Designing a minibinder against a Caloramator DUF2004 domain-containing protein

Target sequence: MIKHKEILNFLENEGLEEIDEIEYNKDIFVYNFFYTFDEAEIDAAKEYANENYNDENGEDEWNEEYYLPYLMDIATDNIRDIVDEICEEFGLIGEFVAYEMDKNSSSRCEFVVVFAKEGIEFDIDDIMEELDL

Starting binder: SRKRRRAGDEDEEDEELQKEIRKLARELKKKIKEAGSESEDSRKILTLVIRLFRKFGLDRLREILKKLLKVDFDKDYEEIREFLEELEELLNQ

In silico complex, binder last:
């Protein structure tokens, strides 16, 4: 039995926002949520982009080649850690995907995570398609 | 449908060191938040830690983070400035 309420509490305690829980079946639970960047993370991404961007190429390069990818990497690393901790604590396997960000929606990154009991095979892309995610 | 990117894999060689550093960085962030209103120097330390983590040199960052976790961010202002200088120097190598 997947302890889905304890997983939800874990995600809430990590500060993840707008968490939606979906029971796919008795062995698989899906979570959809946002990772919101804090000021230090935003400043780090801006400093990185400013250092690497050629100011002759305009604002689109700053965002698409440097700023947004840097934020995405920060968010992905943090979600990987959280997913690993949940899997270790609850005896689960997990996979996740992140939605692409754009310059008009860069304050947070949206994720979908699938947790299943160890030994259960699943395809996160198939599950997401079935759930219209 | 919205564009998405499959979450990665990579960094296998340093995986355990990276996890330790991220854990220390999370602890540092909590410590700074508990110290009251965020000072500019304290936020800059967090920014530099993030920048350094995404650059190599991870063993040095681990040692610095362990020291930073012992700092009283409400009182040890000169020590905070010294760490800022050390982190900036490391980032510019």

Every structure and outcome here comes from prediction, and none has been measured.

1. What does K44R+R51Y do? The binder's Lys44 has no steady partner, while its Arg51 rests on target Ala44 and forms salt bridges with Glu47 and Glu51. Result: The candidate is computed to be unfavorable. Arg44 gains a bridge to target Glu47, but Tyr51 only lies against Glu47 and Tyr48. This acidic patch probably prefers a positive charge to a ring.

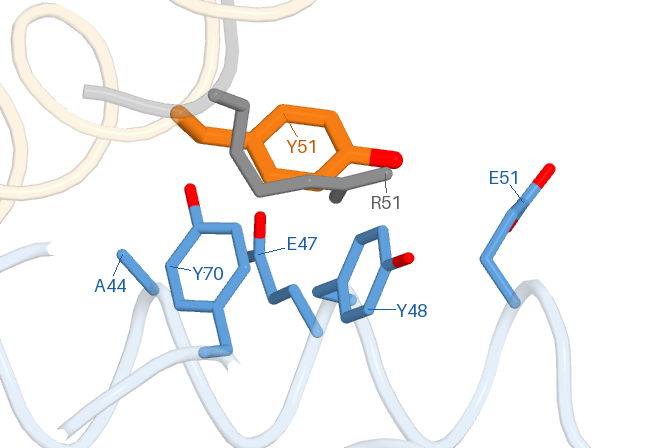
R51Y near target Glu47, Tyr48 and Glu51, with the old side chain gray, the new one orange and target residues blue. These views use one predicted model apiece and draw its polar contacts as dashes; the description keeps to bonds found in a majority of the models.

2. How does R5G+L91K fare? Binder Arg5 touches target Met72, pairs with Asp73 and makes a backbone hydrogen bond with Ala98; binder Leu91 has no lasting contact. Result: It is computed to be neutral, so the start remains the incumbent. The pose shifts, Gly5 grazes target Arg80 and Phe96, and Lys91 pairs with Glu47. Gains and losses may cancel.

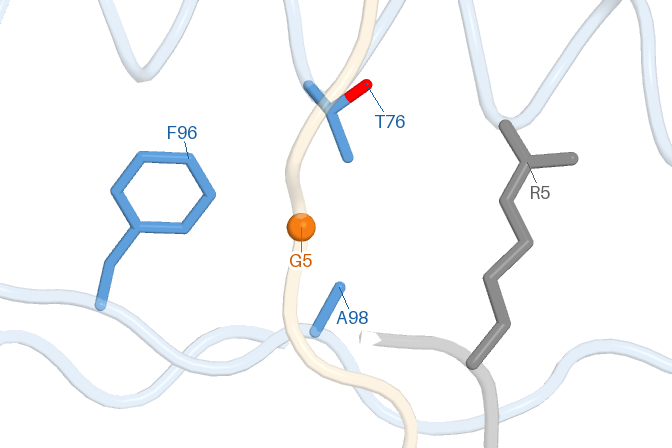
R5G near target Thr76, Phe96 and Ala98, with the old binder laid onto the new pose.

3. What about S1E+R43E+I50F? Binder Ser1 has no steady partner, Arg43 pairs with target Glu39, and Ile50 sits against target Ala40, Glu41, Ala44 and Ile74. Result: These changes are computed to be unfavorable. Glu1 stays unengaged, Glu43 faces the like charge of target Glu39, and Phe50 loses Ala44 and Ile74, though its backbone bonds to Tyr70. Repulsion and bulk could both contribute.

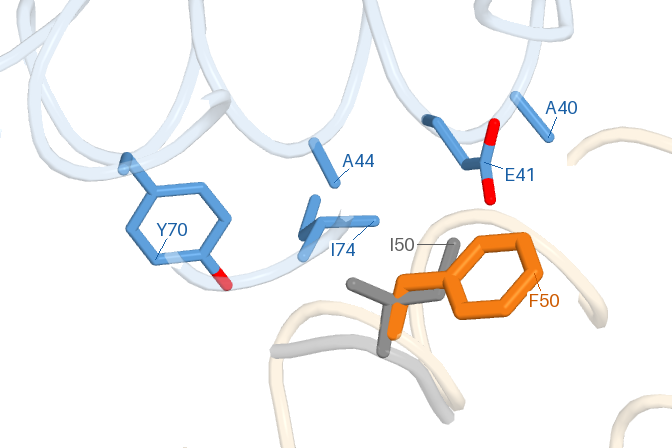
I50F among target Ala40, Glu41, Ala44, Tyr70 and Ile74.

4. What follows from R4F+R5G+R51P? These binder arginines pair with target acids: Arg4 with Asp125, Arg5 with Asp73, and Arg51 with Glu47 and Glu51. Result: The combination is computed to be strongly unfavorable. The binder cannot be placed reliably, so its contacts are unknown. Lost positive charge and a proline within the second helix are plausible causes.

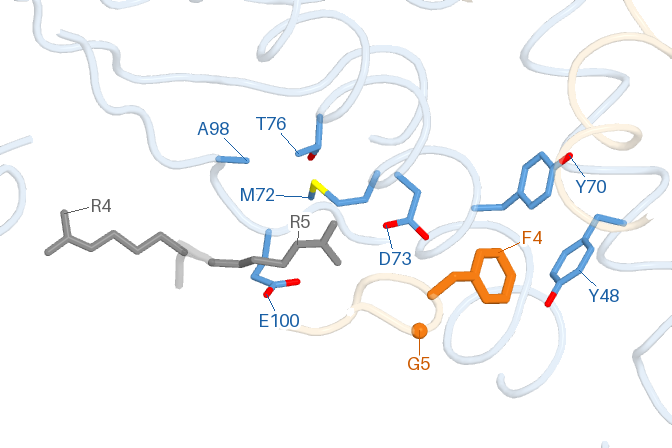
R4F+R5G laid onto the earlier design's pose, with target Met72, Asp73, Ala98 and Glu100.

5. And R5W+R26V+R43N? In the binder's strand, Arg5 pairs with target Asp73; in its helices, Arg26 reaches target Asp81 and Glu85, and Arg43 reaches Glu39. Result: This candidate is computed to be strongly unfavorable, and no trustworthy pose emerges. Removing so much positive charge may weaken attraction to the acidic surface, though no single change can be blamed.

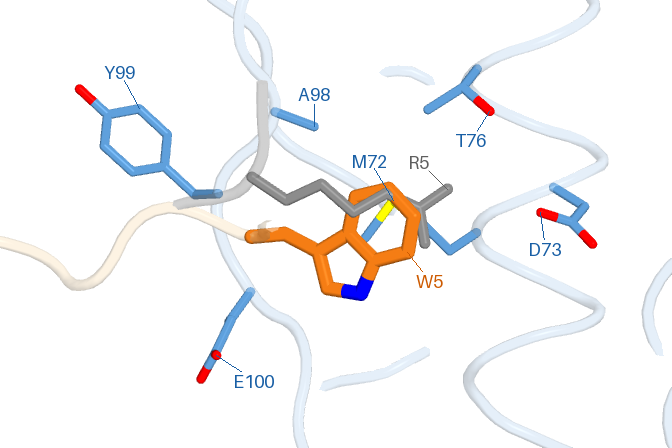
R5W with target Met72, Asp73 and Ala98.

6. What happens with R5G+I50V+R54Q? Binder Arg5 pairs with target Asp73, Ile50 spans the target's Ala40 patch and Ile74, and Arg54 lies along target Tyr70, Asp73 and Ile74 while bridging to Asp77. Result: The set is computed to be favorable and becomes the incumbent. In a shifted pose, Gly5 bonds backbone to backbone with target Phe96, and binder Lys3 does so with Ala98 while taking over Asp73. Val50 keeps target Ala40, Glu41 and Ala44, and Gln54 keeps Tyr70 and Ile74. Better strand pairing may outweigh the lost salt bridges.

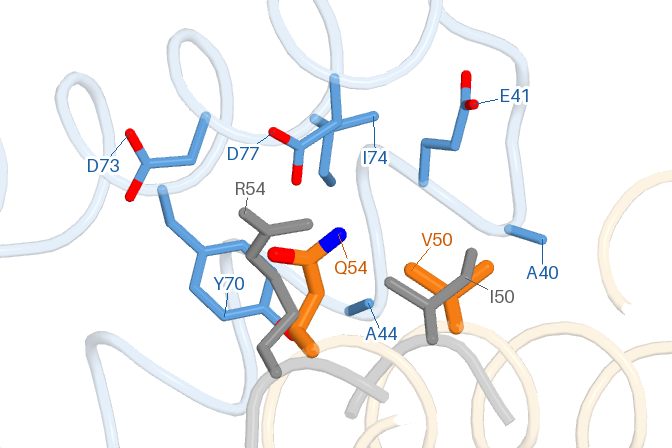
I50V+R54Q against target Ala40, Ala44, Tyr70, Ile74 and Asp77.

7. What does K44R+L52N+L91K bring, given that none of these binder residues steadily touches the target? Result: It is computed to be favorable, and all three changes carry forward. Arg44 pairs with target Glu47 and Lys91 with target Glu51, while Asn52 stays unengaged. The added charge pairs are a likely reason, and the return of K44R suggests that R51Y was the first candidate's liability.

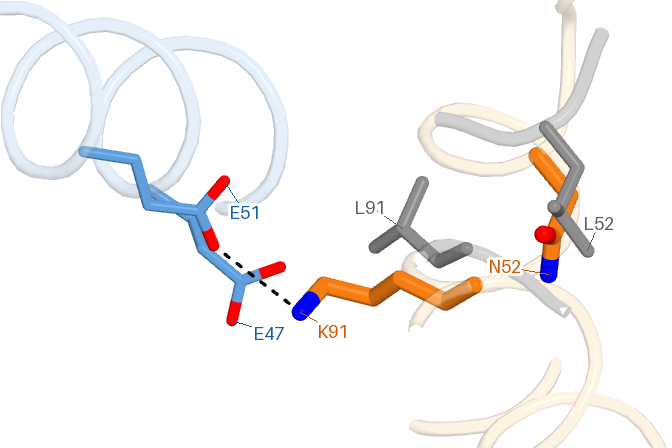
L91K+L52N with target Glu47 and Glu51.

8. How does S1N+K3Y compare? The backbone of binder Ser1 bonds to target Glu100, and Lys3 contacts target Met72, Thr76, Asp73 and Ala98. Result: The pair is computed to be neutral and is not kept. Asn1 only skims the target, and Tyr3 loses the Asp73 bridge but retains Met72 and the Ala98 backbone bond. The backbone may matter more here than the charge.

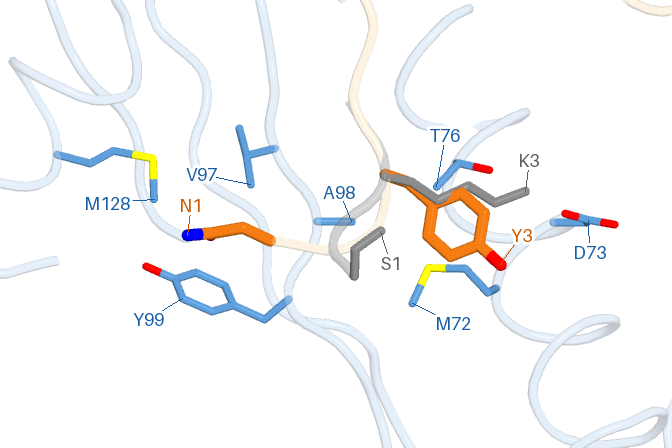
K3Y+S1N near target Met72, Asp73, Ala98 and Tyr99.

9. What of R22F+K29R in the binder's first helix? Arg22 pairs with target Asp77 and Asp81, and Lys29 with target Asp38 and Glu41. Result: The effect is computed to be unfavorable. Arg29 preserves both bridges, whereas Phe22 lies over target Asp77, Asn78 and Asp81 without offering a countercharge, making it the likelier cause.

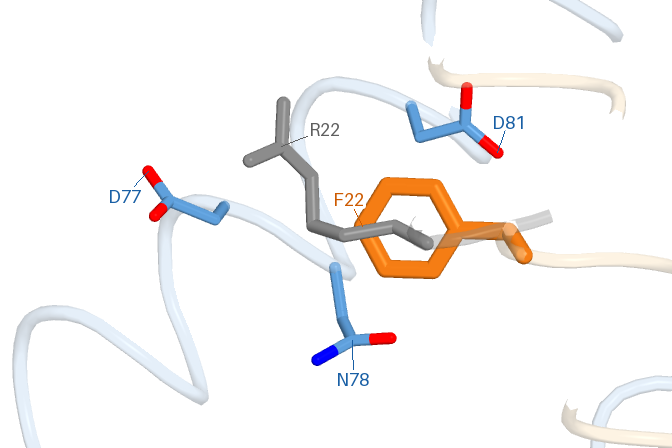
R22F beside target Asp77, Asn78 and Asp81.

10. Where does R43K+F56N lead? Binder Arg43 bridges to target Glu39, and Phe56, in a binder loop, has no steady target contact. Result: Computed to be favorable, this becomes the incumbent. Lys43 scarcely reaches Glu39 and Asn56 finds no partner, while binder Val50 moves off target Tyr70 and back onto Ala40 and Glu41. These contacts do not clearly explain the gain.

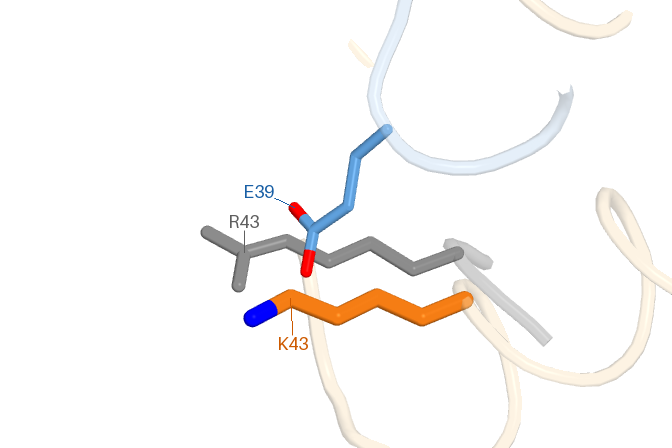
R43K beside target Glu39.

11. What comes of A7N+R26K? Binder Ala7, just past the strand, touches target Cys87 and pairs backbones with Gly94; Arg26 now bridges to target Glu14. Result: The changes are computed to be favorable, and both are kept. Asn7 retains those contacts, touches target Ile93 and adds side-chain hydrogen bonds to the backbone of Leu92 and Gly94. Lys26 keeps the Glu14 bridge. The amide plausibly fastens the strand's end, although it is not tested alone.

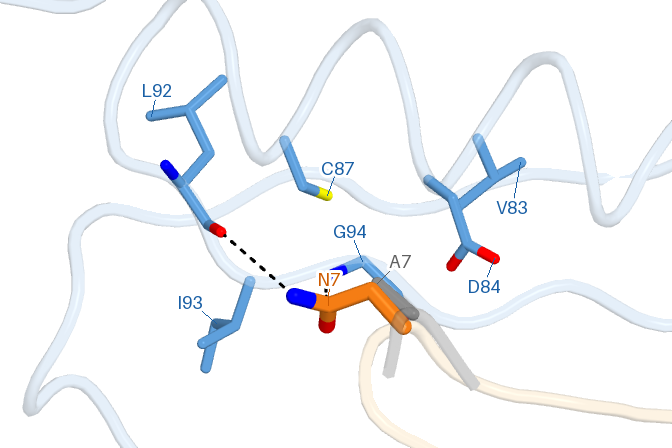
A7N near target Cys87, Leu92, Ile93 and Gly94.

12. How does the binder's second helix take T47S+R51Y? Thr47 rests on target Asp43 and Ala44, and Arg51 lies across target Ala44 and Tyr48 while pairing with Glu47 and Glu51. Result: The candidate is computed to be unfavorable. Ser47 bonds to the backbone of target Ala44 and Tyr51 to target Glu51, but neutral hydrogen bonds seem a poor exchange for arginine's salt bridges.

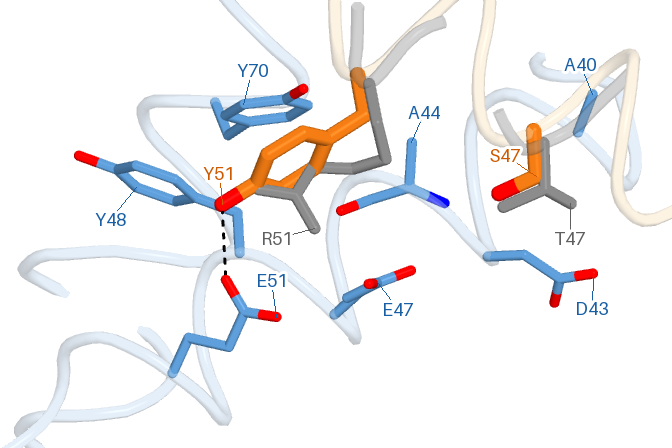
R51Y+T47S facing target Asp43, Ala44, Glu47, Tyr48 and Glu51.

13. What about R22K+K91F? Binder Arg22 bridges target Asp77 and Asp81, and Lys91 pairs with target Glu51. Result: Together they are computed to be unfavorable. Lys22 keeps the Asp81 bridge but only bonds to the backbone of Asp77, and Phe91 merely brushes Glu51. Each change gives up a charge pair, so either could be responsible.

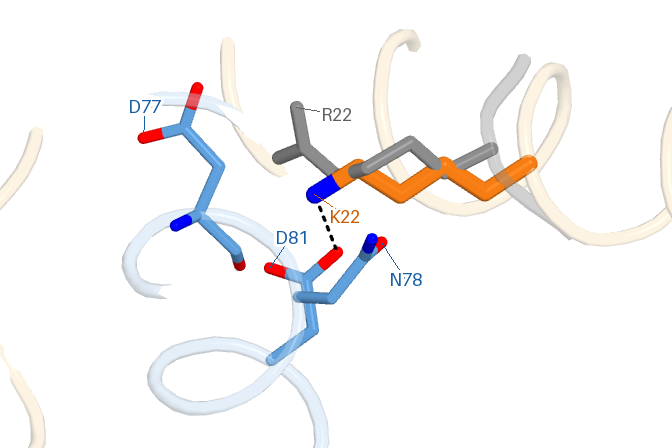
R22K beside target Asp77, Asn78 and Asp81.

14. What does N7K+R22E+Q54M yield? Binder Asn7 bonds to target Leu92 and Gly94, Arg22 pairs with target Asp77 and Asp81, and Gln54 leans on target Tyr70. Result: The trio is computed to be unfavorable. Lys7 loses the hydrogen bonds, and Glu22 brings negative charge close to Asp81. Met54 adds contact with target Asp73 and Ile74, apparently too little to compensate.

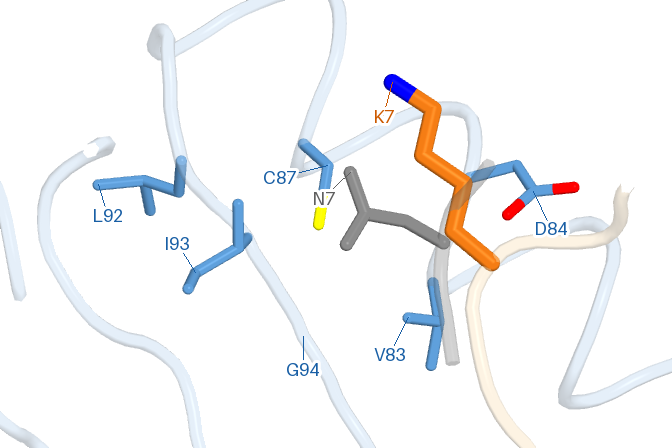
N7K near target Cys87, Leu92, Ile93 and Gly94.

15. How does D9E+R51H turn out? Asp9, in a binder loop, pairs with target Arg80, and Arg51 with target Glu47 and Glu51. Result: It is computed to be unfavorable. Glu9 loses its partner, and His51 covers the same surface as arginine but replaces the salt bridges with a hydrogen bond to Glu47. Histidine is probably too short and too weakly charged, though the Arg80 loss may also count.

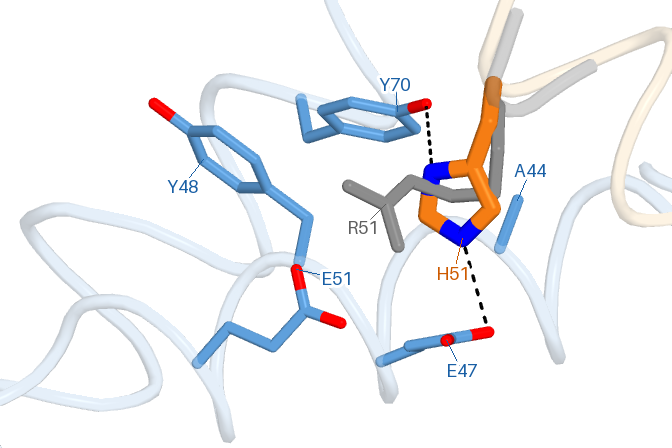
R51H facing target Ala44, Glu47, Tyr48 and Glu51.

16. What happens with K3P+T47S+R51Y? Binder Lys3 holds target Asp73 and the Ala98 backbone, Thr47 touches target Asp43 and Ala44, and Arg51 bridges target Glu47 and Glu51. Result: This set is computed to be unfavorable. The pose shifts, Pro3 disengages, Ser47 makes only glancing contact and Tyr51 again lacks salt bridges. Proline has no amide hydrogen for strand pairing, but its cost is unclear because the other two changes already fare poorly without it.

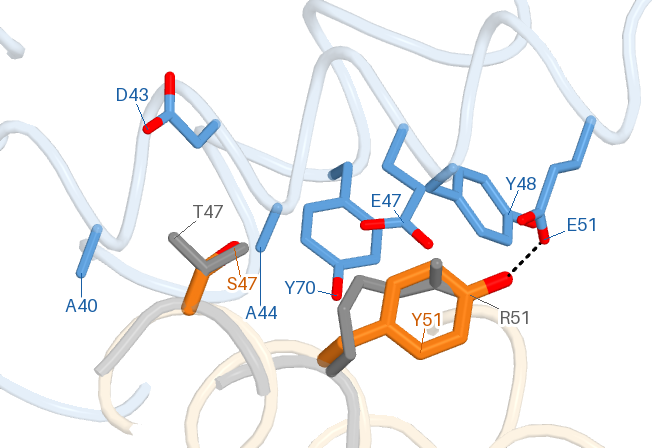
R51Y+T47S near target Ala40, Asp43, Ala44, Glu47 and Glu51.

17. And T47W+V50L? Binder Thr47 sits on target Asp43 and Ala44, and Val50 on target Ala40, Glu41 and Ala44. Result: The pair is computed to be strongly unfavorable. Trp47 spreads over target Ala44, Glu47, Tyr48 and Glu51, Leu50 keeps only Glu41, and binder Arg44 loses its bridge. The larger side chains probably keep the helices from seating closely.

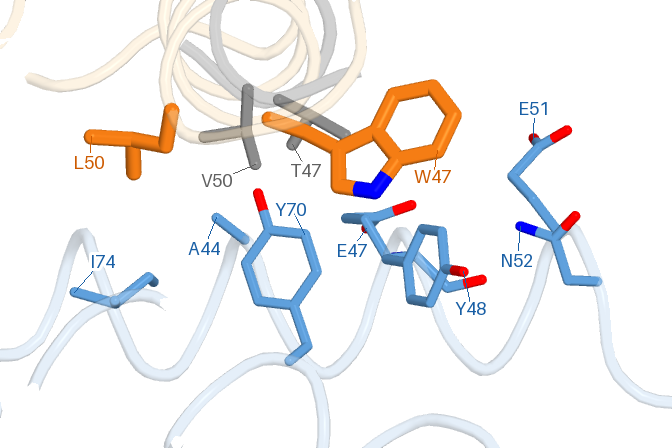
T47W+V50L near target Ala44, Glu47, Tyr48 and Tyr70, with the old binder laid onto the new pose.

The best design is candidate 11, computed to be far more favorable than the start. It carries R5G+A7N+R26K+R43K+K44R+I50V+L52N+R54Q+F56N+L91K.

Final binder: SRKRGRNGDEDEEDEELQKEIRKLAKELKKKIKEAGSESEDSKRILTLVVRNFQKNGLDRLREILKKLLKVDFDKDYEEIREFLEELEELKNQ

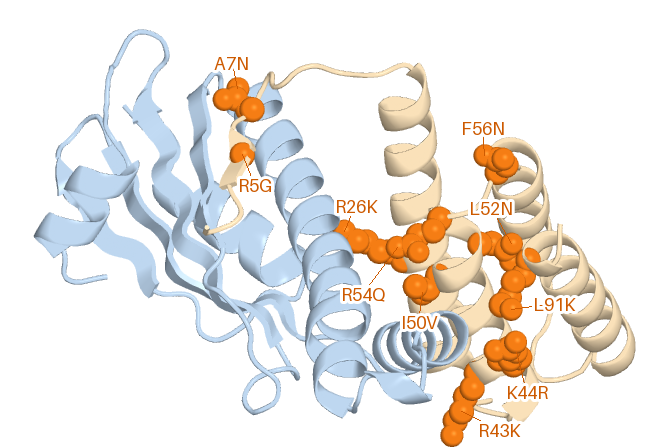
The final complex, with the target pale blue, the binder pale orange and side chains that differ from the start as orange spheres.

What does this target want from a binder? Since changes came in groups, each position's role is an inference. The predictions favor positive side chains facing the target's acidic surface, above all Arg22 at target Asp77 and Asp81, and Arg51 at target Glu47 and Glu51. The binder's Lys19, Lys26, Lys29, Arg44 and Lys91 add further salt bridges. The predictions also favor backbone pairing of binder positions 3, 5 and 7 with target Ala98, Phe96 and Gly94, with glycine accepted at 5 and asparagine adding hydrogen bonds at 7. Compact residues, such as binder Thr47 and Val50, suit the surface around target Ala44.

The predictions disfavor bulky side chains at binder positions 47 and 50, replacements for Arg22 or Arg51, acids at 22 or 43, and the removal of several interface arginines when nothing takes over their contacts.